Mutating a nanobody against a DUF971 domain-containing protein

The target is a DUF971 domain-containing protein from an Acidimicrobiia bacterium, and the sequence used may be one domain of it. Every structure and outcome described here is a computational prediction, with none measured by experiment.

Target sequence: MSTFPQRIEVNEGTRVDITWDDGTETSYPARQLRVACMCAGCREPVGQAALQALLAGDDPITITETALVGGYALRFVFGPDGHGTGVYPLEDLRAMTESTAQ

Starting nanobody (VHH, 113 residues): EVQLVESGGGVVQPGGSLRLSCVASRITFRIHSMAWYRQTPGNQRDWLATITYNGKQFYADSVKGRFTVSRDNAKNTVYLQMNSLRPEDTALYYCRDLDDGYWGQGTLVTVSS

Residues are numbered sequentially along each chain, without an antibody numbering scheme. In the starting model, the nanobody's CDR1 lies against target residues Met96, Thr97 and Glu98, while its Ser33 touches target Val35. CDR2 covers target Ala36, Met38, Arg43, Gln48 and Met96. In CDR3, the backbones of Leu98 and Asp99 hydrogen-bond to target Arg31, and the nanobody's Arg96 sits close to that like charge. The framework also takes part, with Tyr37, Trp47 and Asp61 meeting the target helix that carries Pro45, Gln48, Ala49 and Gln52. Each mutant is built on the current lead and compared with it, beginning with this design.

1. G101A gives a predicted loss. Gly101 in CDR3 only grazes target Arg31, and with alanine there the nanobody cannot be placed reliably. Glycine can adopt backbone angles that other residues resist, so the added methyl group may disturb the shape of the loop.

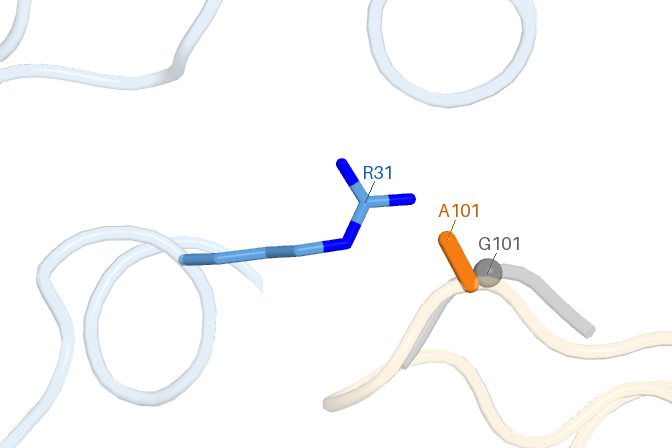
G101A beside target Arg31, with the old side chain in gray, the new one in orange and target residues in blue. Throughout, dashed lines are the polar contacts of just the one model drawn; the text counts only contacts that most of the models share.

2. Q57Y also brings a predicted loss. Gln57 in CDR2 has no consistent contact with the target, yet the tyrosine mutant finds no dependable binding mode. The contacts do not explain this result.

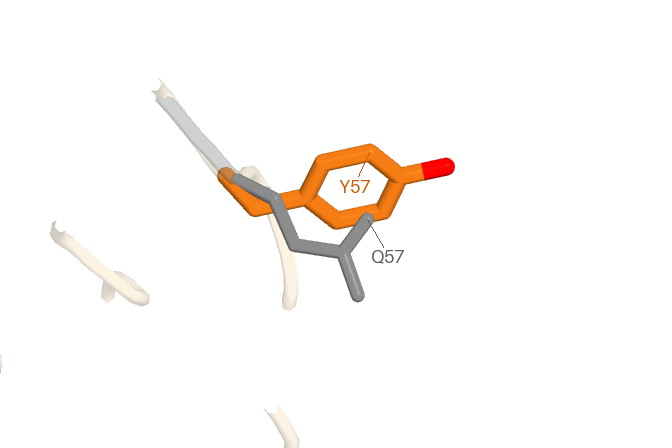
Q57Y laid onto the earlier design's pose, with no target residue near enough to draw.

3. Shortening a CDR3 side chain with L98A leads to a predicted loss. Leu98 rests against target Val35 and Gln52 while its backbone bonds to target Arg31, and the mutant's position is uncertain. Alanine could still supply the backbone bond, so the likely cost is the missing hydrophobic cover over Val35.

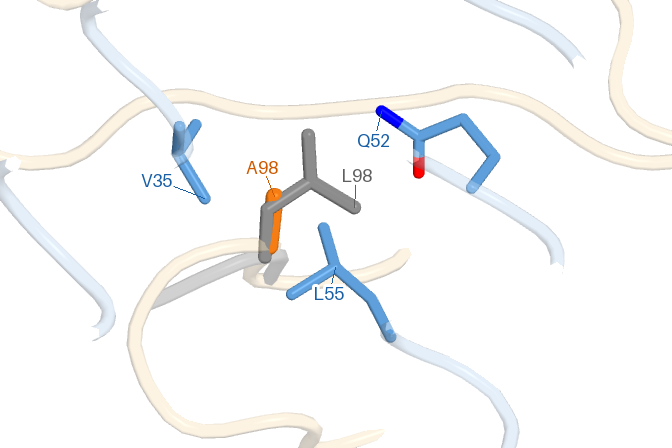
L98A with target Val35, Gln52 and Leu55.

4. For S33N, the result is a predicted loss. Ser33 in CDR1 lies against target Val35, and the asparagine mutant gives no trustworthy complex. A larger polar amide is probably hard to accommodate beside this nonpolar side chain.

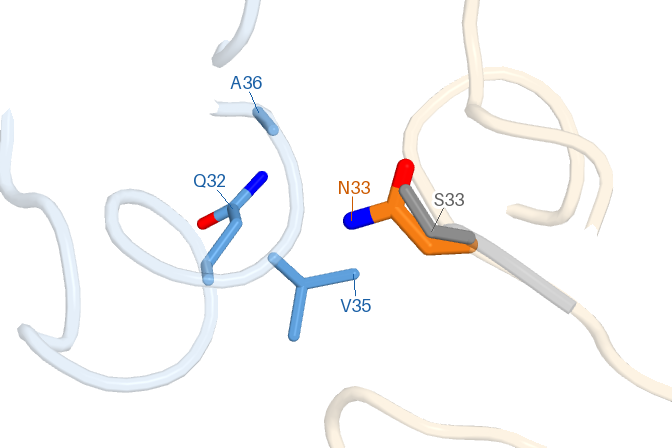
S33N with target Gln32, Val35 and Ala36.

5. A35M produces a predicted loss. Ala35 in CDR1 makes only marginal contact with target Gln52, and methionine leaves the docking unresolved. A light contact need not mean spare room, and the long side chain may crowd the target helix or its own neighbors.

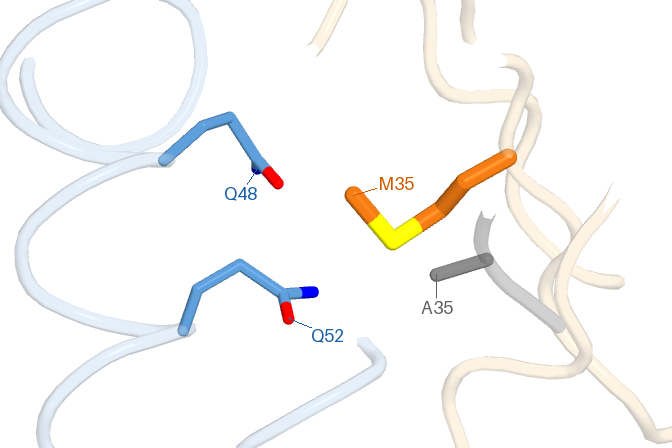
A35M with target Gln48 and Gln52.

6. A predicted loss follows from R30S. Arg30 in CDR1 hydrogen-bonds to the backbone of target Thr97, whereas the serine mutant has no well-defined placement. Serine probably cannot reach as far, and it also removes a positive charge near target Glu98.

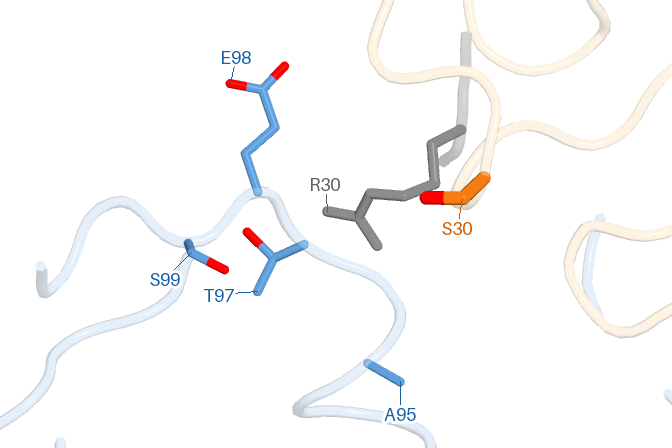
R30S with target Ala95, Thr97, Glu98 and Ser99.

7. T28I registers a predicted loss. Thr28 in CDR1 contacts target Glu98, and with isoleucine the model does not settle on a reliable arrangement. Both side chains are branched, but isoleucine is larger and has no hydroxyl, which may suit an acidic neighbor less well. The starting design remains the current lead.

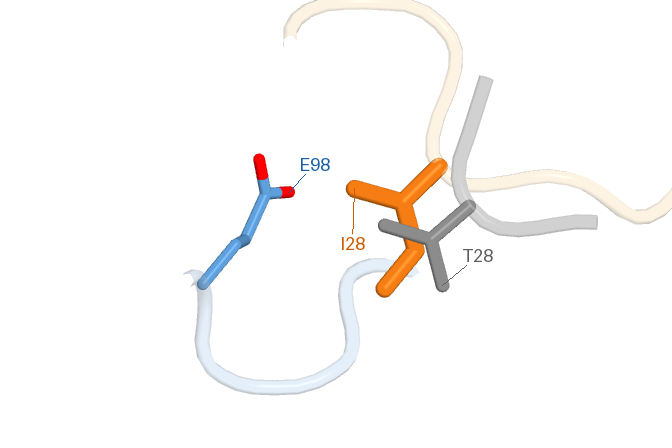
T28I beside target Glu98.

8. D99N yields a large predicted gain and becomes the current lead. Like the aspartate it replaces in CDR3, Asn99 bonds through its backbone to target Arg31 and lies against target Gln32, so the contacts do not account for the gain. The mutation keeps the shape while removing a negative charge. One possibility is that a neutral amide is easier to shield from water, an advantage that would have to outweigh any attraction between aspartate and Arg31.

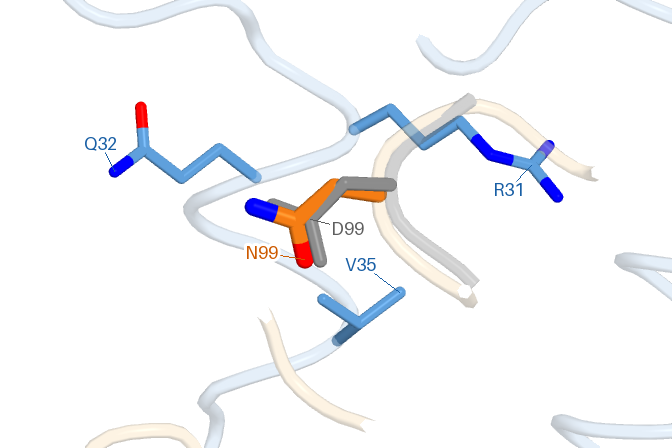
D99N with target Arg31, Gln32 and Val35.

9. On the new lead, T50L causes a large predicted loss. Thr50 in CDR2 hydrogen-bonds to target Gln52, and the leucine mutant cannot be docked with confidence. Leucine has no hydroxyl to make that bond and takes up more space, and either difference could be responsible.

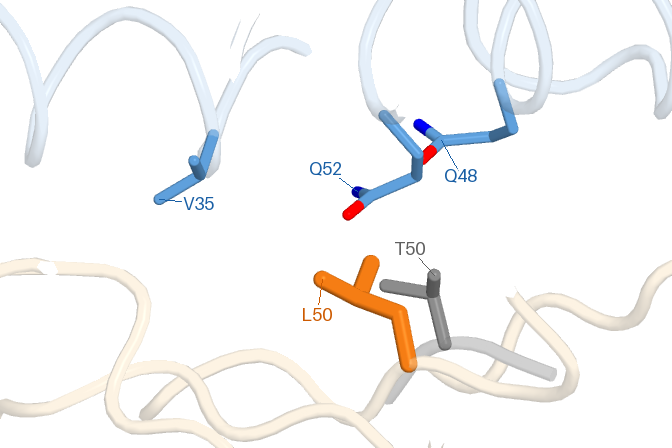
T50L with target Val35, Gln48 and Gln52.

10. With L98W there is a large predicted loss. The leucine fits against target Val35 and Gln52, with its backbone bonded to target Arg31, but tryptophan gives no convincing placement. Taken with L98A, this suggests a space of limited size, which alanine underfills and a rigid indole ring overfills.

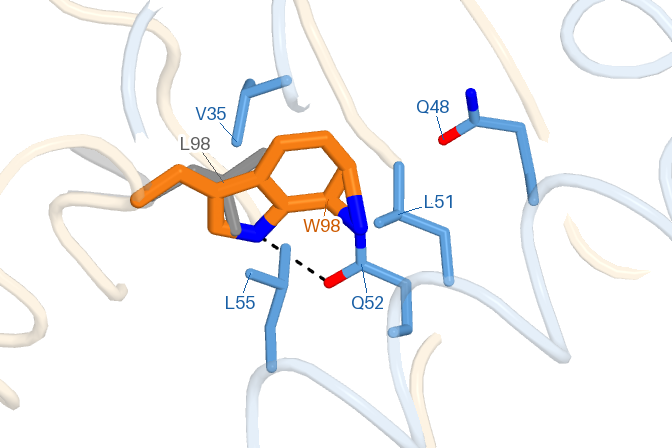
L98W with target Val35, Gln48, Leu51, Gln52 and Leu55.

11. N99Q results in a large predicted loss. The backbone bond to target Arg31 and the contact with target Gln32 can no longer be assessed, because the mutant's orientation is uncertain. Glutamine offers the same neutral amide on a chain one carbon longer, so length appears to matter here as well as charge.

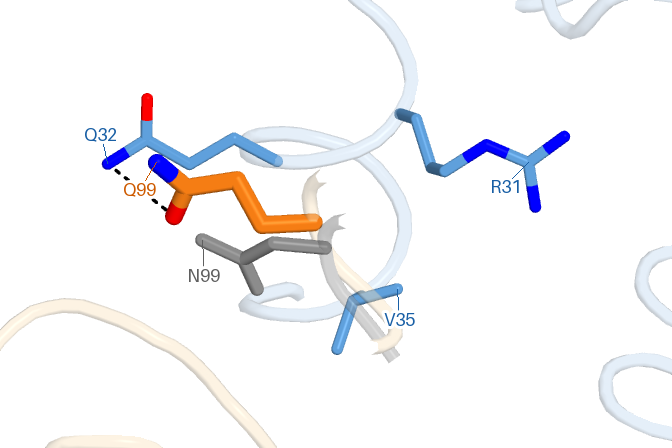
N99Q with target Arg31, Gln32 and Val35.

12. Y53F leaves predicted binding about the same. Tyr53 in CDR2 lies against target Ala36 and Met96, and phenylalanine keeps these contacts while also reaching target Ala95. Elsewhere, the nanobody's Asn99 loses touch with target Gln32. The ring seems to do the work on this nonpolar patch, with little help from the hydroxyl. The current lead keeps its tyrosine.

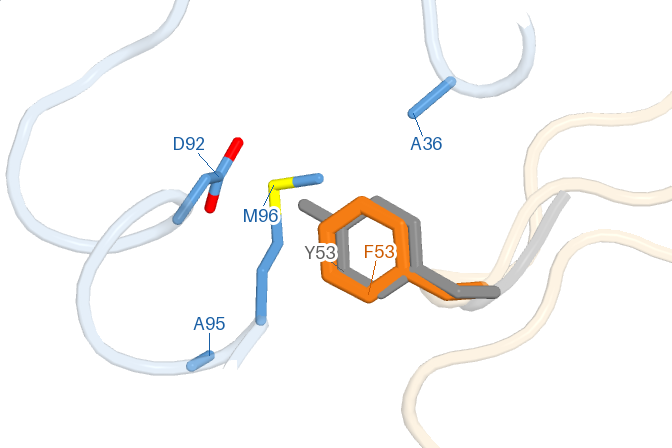
Y53F with target Ala36, Asp92, Ala95 and Met96.

13. F58S delivers a large predicted gain. Phe58 in CDR2 contacts target Met38, Arg43 and Gln48. Serine retains these contacts and adds a hydrogen bond to the backbone of Arg43. Other nanobody residues gain contacts too: Trp47 with target Pro45, Thr50 with target Met38, and Thr52 with target Ala36. The ring may have been holding the surfaces apart, so that a small polar residue lets this whole face sit closer. The current lead is now F58S/D99N.

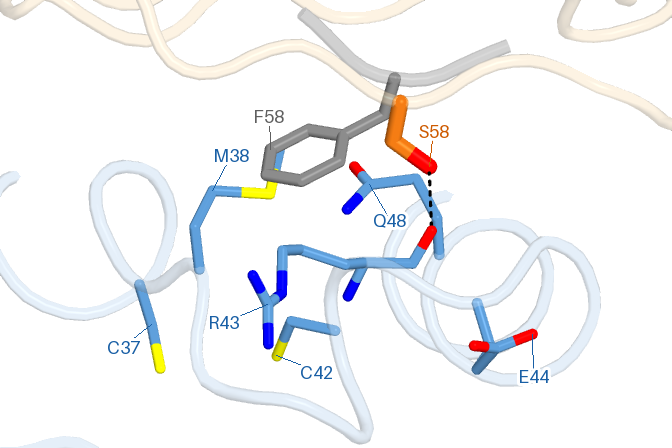
F58S with target Cys37, Met38, Cys42, Arg43, Glu44 and Gln48.

14. Y53V incurs a large predicted loss. Valine only brushes target Ala36 and Met96, which the tyrosine covered. The nanobody's Asn54 gains contact with target Met38, but its Thr50, Thr52 and Ser58 all lose theirs, suggesting that CDR2 shifts. Since phenylalanine is tolerated, the position seems to need the reach and flat face of a ring, and hydrophobicity alone is not enough.

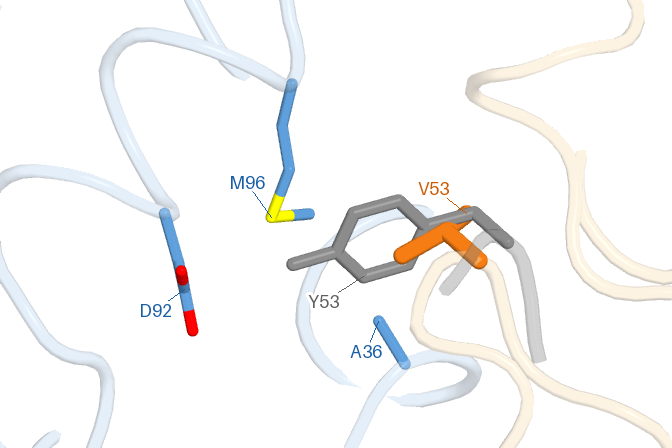
Y53V with target Ala36, Asp92 and Met96.

15. T28I, this time on F58S/D99N, shows a large predicted loss. Isoleucine still touches target Glu98, as threonine does, while the framework's Tyr37 no longer rests against target Gln52. The local contacts leave the size of the effect unexplained. Still, a loss on both backgrounds supports a preference for the smaller polar residue.

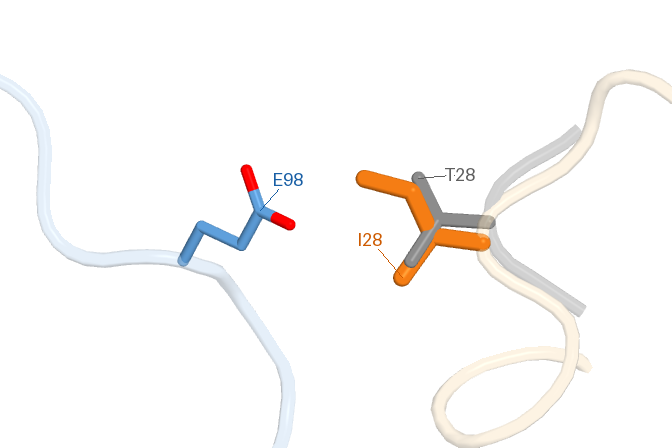
T28I next to target Glu98.

16. K56G earns a predicted gain. Lys56 in CDR2 lies against target Met38, which glycine scarcely reaches, so the gain comes with less contact at this position. Removing a long, positively charged side chain near target Arg43 may relieve crowding or repulsion, or glycine may let the loop turn more easily. The mutation is kept, making K56G/F58S/D99N the current lead.

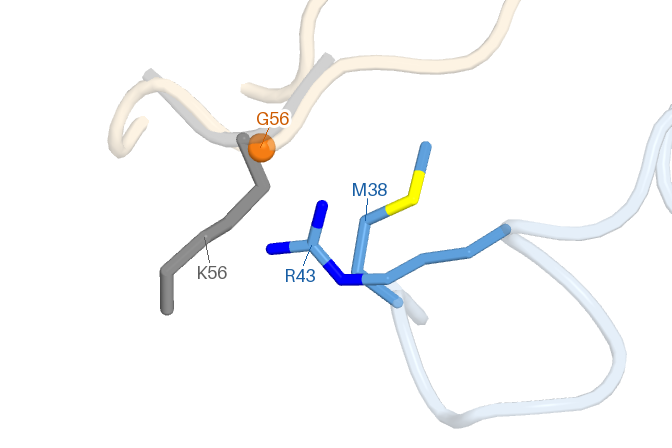
K56G with target Met38 and Arg43.

17. I31Y makes no appreciable difference to predicted binding. Ile31 in CDR1 contacts target Met96 and Thr97, and tyrosine also reaches target Glu98 and hydrogen-bonds to it. The nanobody's Arg30 forms a salt bridge with Glu98 but gives up its bonds to the backbone of target Ala95 and Thr97, while its Thr28 loses contact with Glu98. The new interactions appear only to replace the old, and isoleucine stays.

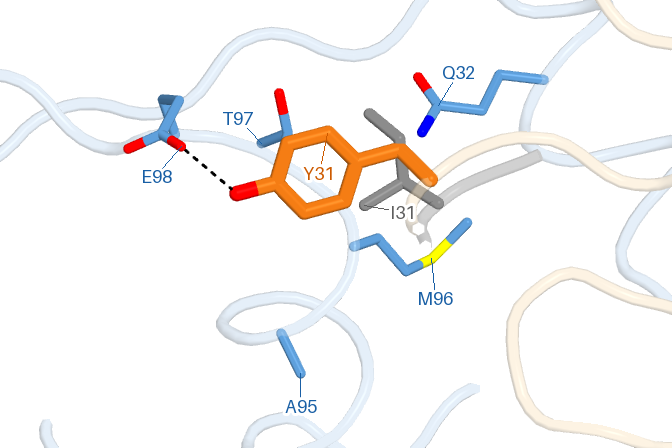
I31Y with target Gln32, Ala95, Met96, Thr97 and Glu98.

18. The outcome of N99W is a large predicted loss. Tryptophan preserves the backbone bond to target Arg31 and adds contacts with target Pro29 and Gln32. However, the nanobody's Ser33 loses a hydrogen bond to the backbone of target Val35, and its Thr50 and Ser58 come away from target Met38. The bulky ring probably displaces the rest of the interface, consistent with the earlier loss from lengthening this side chain to glutamine.

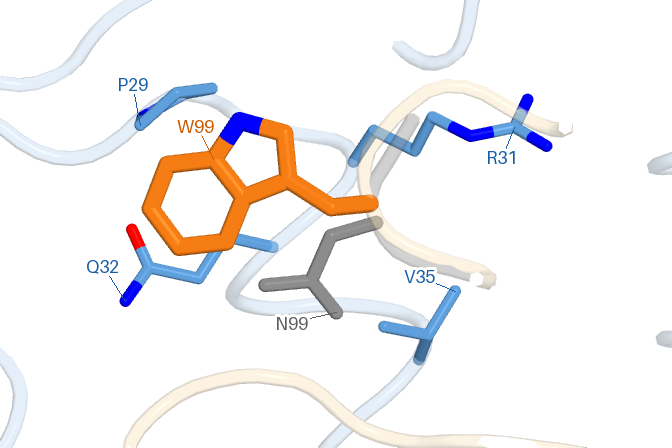
N99W with target Pro29, Arg31, Gln32 and Val35.

19. Y59K is essentially neutral in the prediction. Tyrosine and lysine at this CDR2 position both just skim target Pro45, although the nanobody's Ser58 loses contact with target Met38 in the mutant. Tolerance of such different side chains suggests that position 59 contributes little directly. The current lead is unchanged.

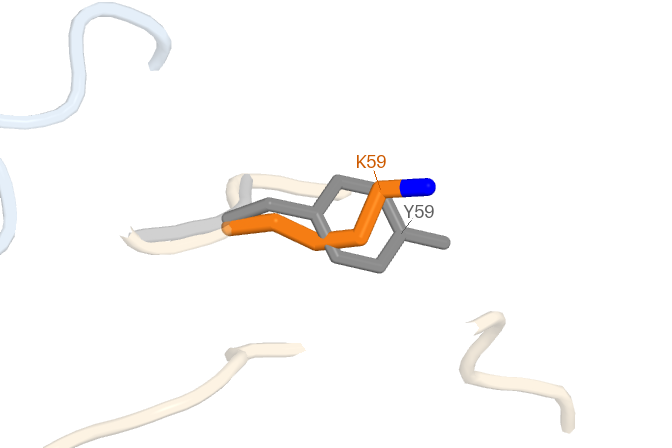
Y59K, with no target residue close enough to be shown.

The best design overall is K56G/F58S/D99N, which has a confidently modelled interface and a large predicted gain over the start.

Final sequence: EVQLVESGGGVVQPGGSLRLSCVASRITFRIHSMAWYRQTPGNQRDWLATITYNGGQSYADSVKGRFTVSRDNAKNTVYLQMNSLRPEDTALYYCRDLNDGYWGQGTLVTVSS

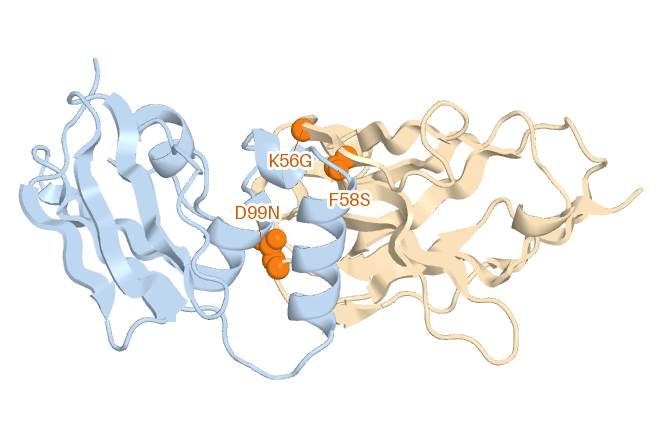
The final complex, with the target in pale blue, the nanobody in pale orange and the mutated positions as orange spheres.

Against this target, the predictions favor a close fit built from modestly sized side chains. The nonpolar patch formed by target Val35, Ala36 and Met96 is best served by the nanobody's leucine at 98, a small residue at 33 and an aromatic ring at 53, either tyrosine or phenylalanine. Near target Met38 and Arg43, the models prefer glycine at 56 and a serine at 58 that bonds to the target backbone. Along the helix bearing target Gln48 and Gln52, Thr50 and Tyr37 supply hydrogen bonds and Trp47 supplies packing, though the framework residues were never varied. Target Arg31 is met by the CDR3 backbone, with short, neutral asparagine preferred at 99. At target residues 95 to 98, the favored partners are Arg30, which bonds to their backbone, polar Thr28, and isoleucine or tyrosine at 31.

The predictions argue against added bulk at nanobody positions 28, 33, 35, 50, 57, 98, 99 and 101, and against trimming Arg30, Tyr53 or Leu98 down to small residues. A new contact appears to help only when the rest of the interface stays in place.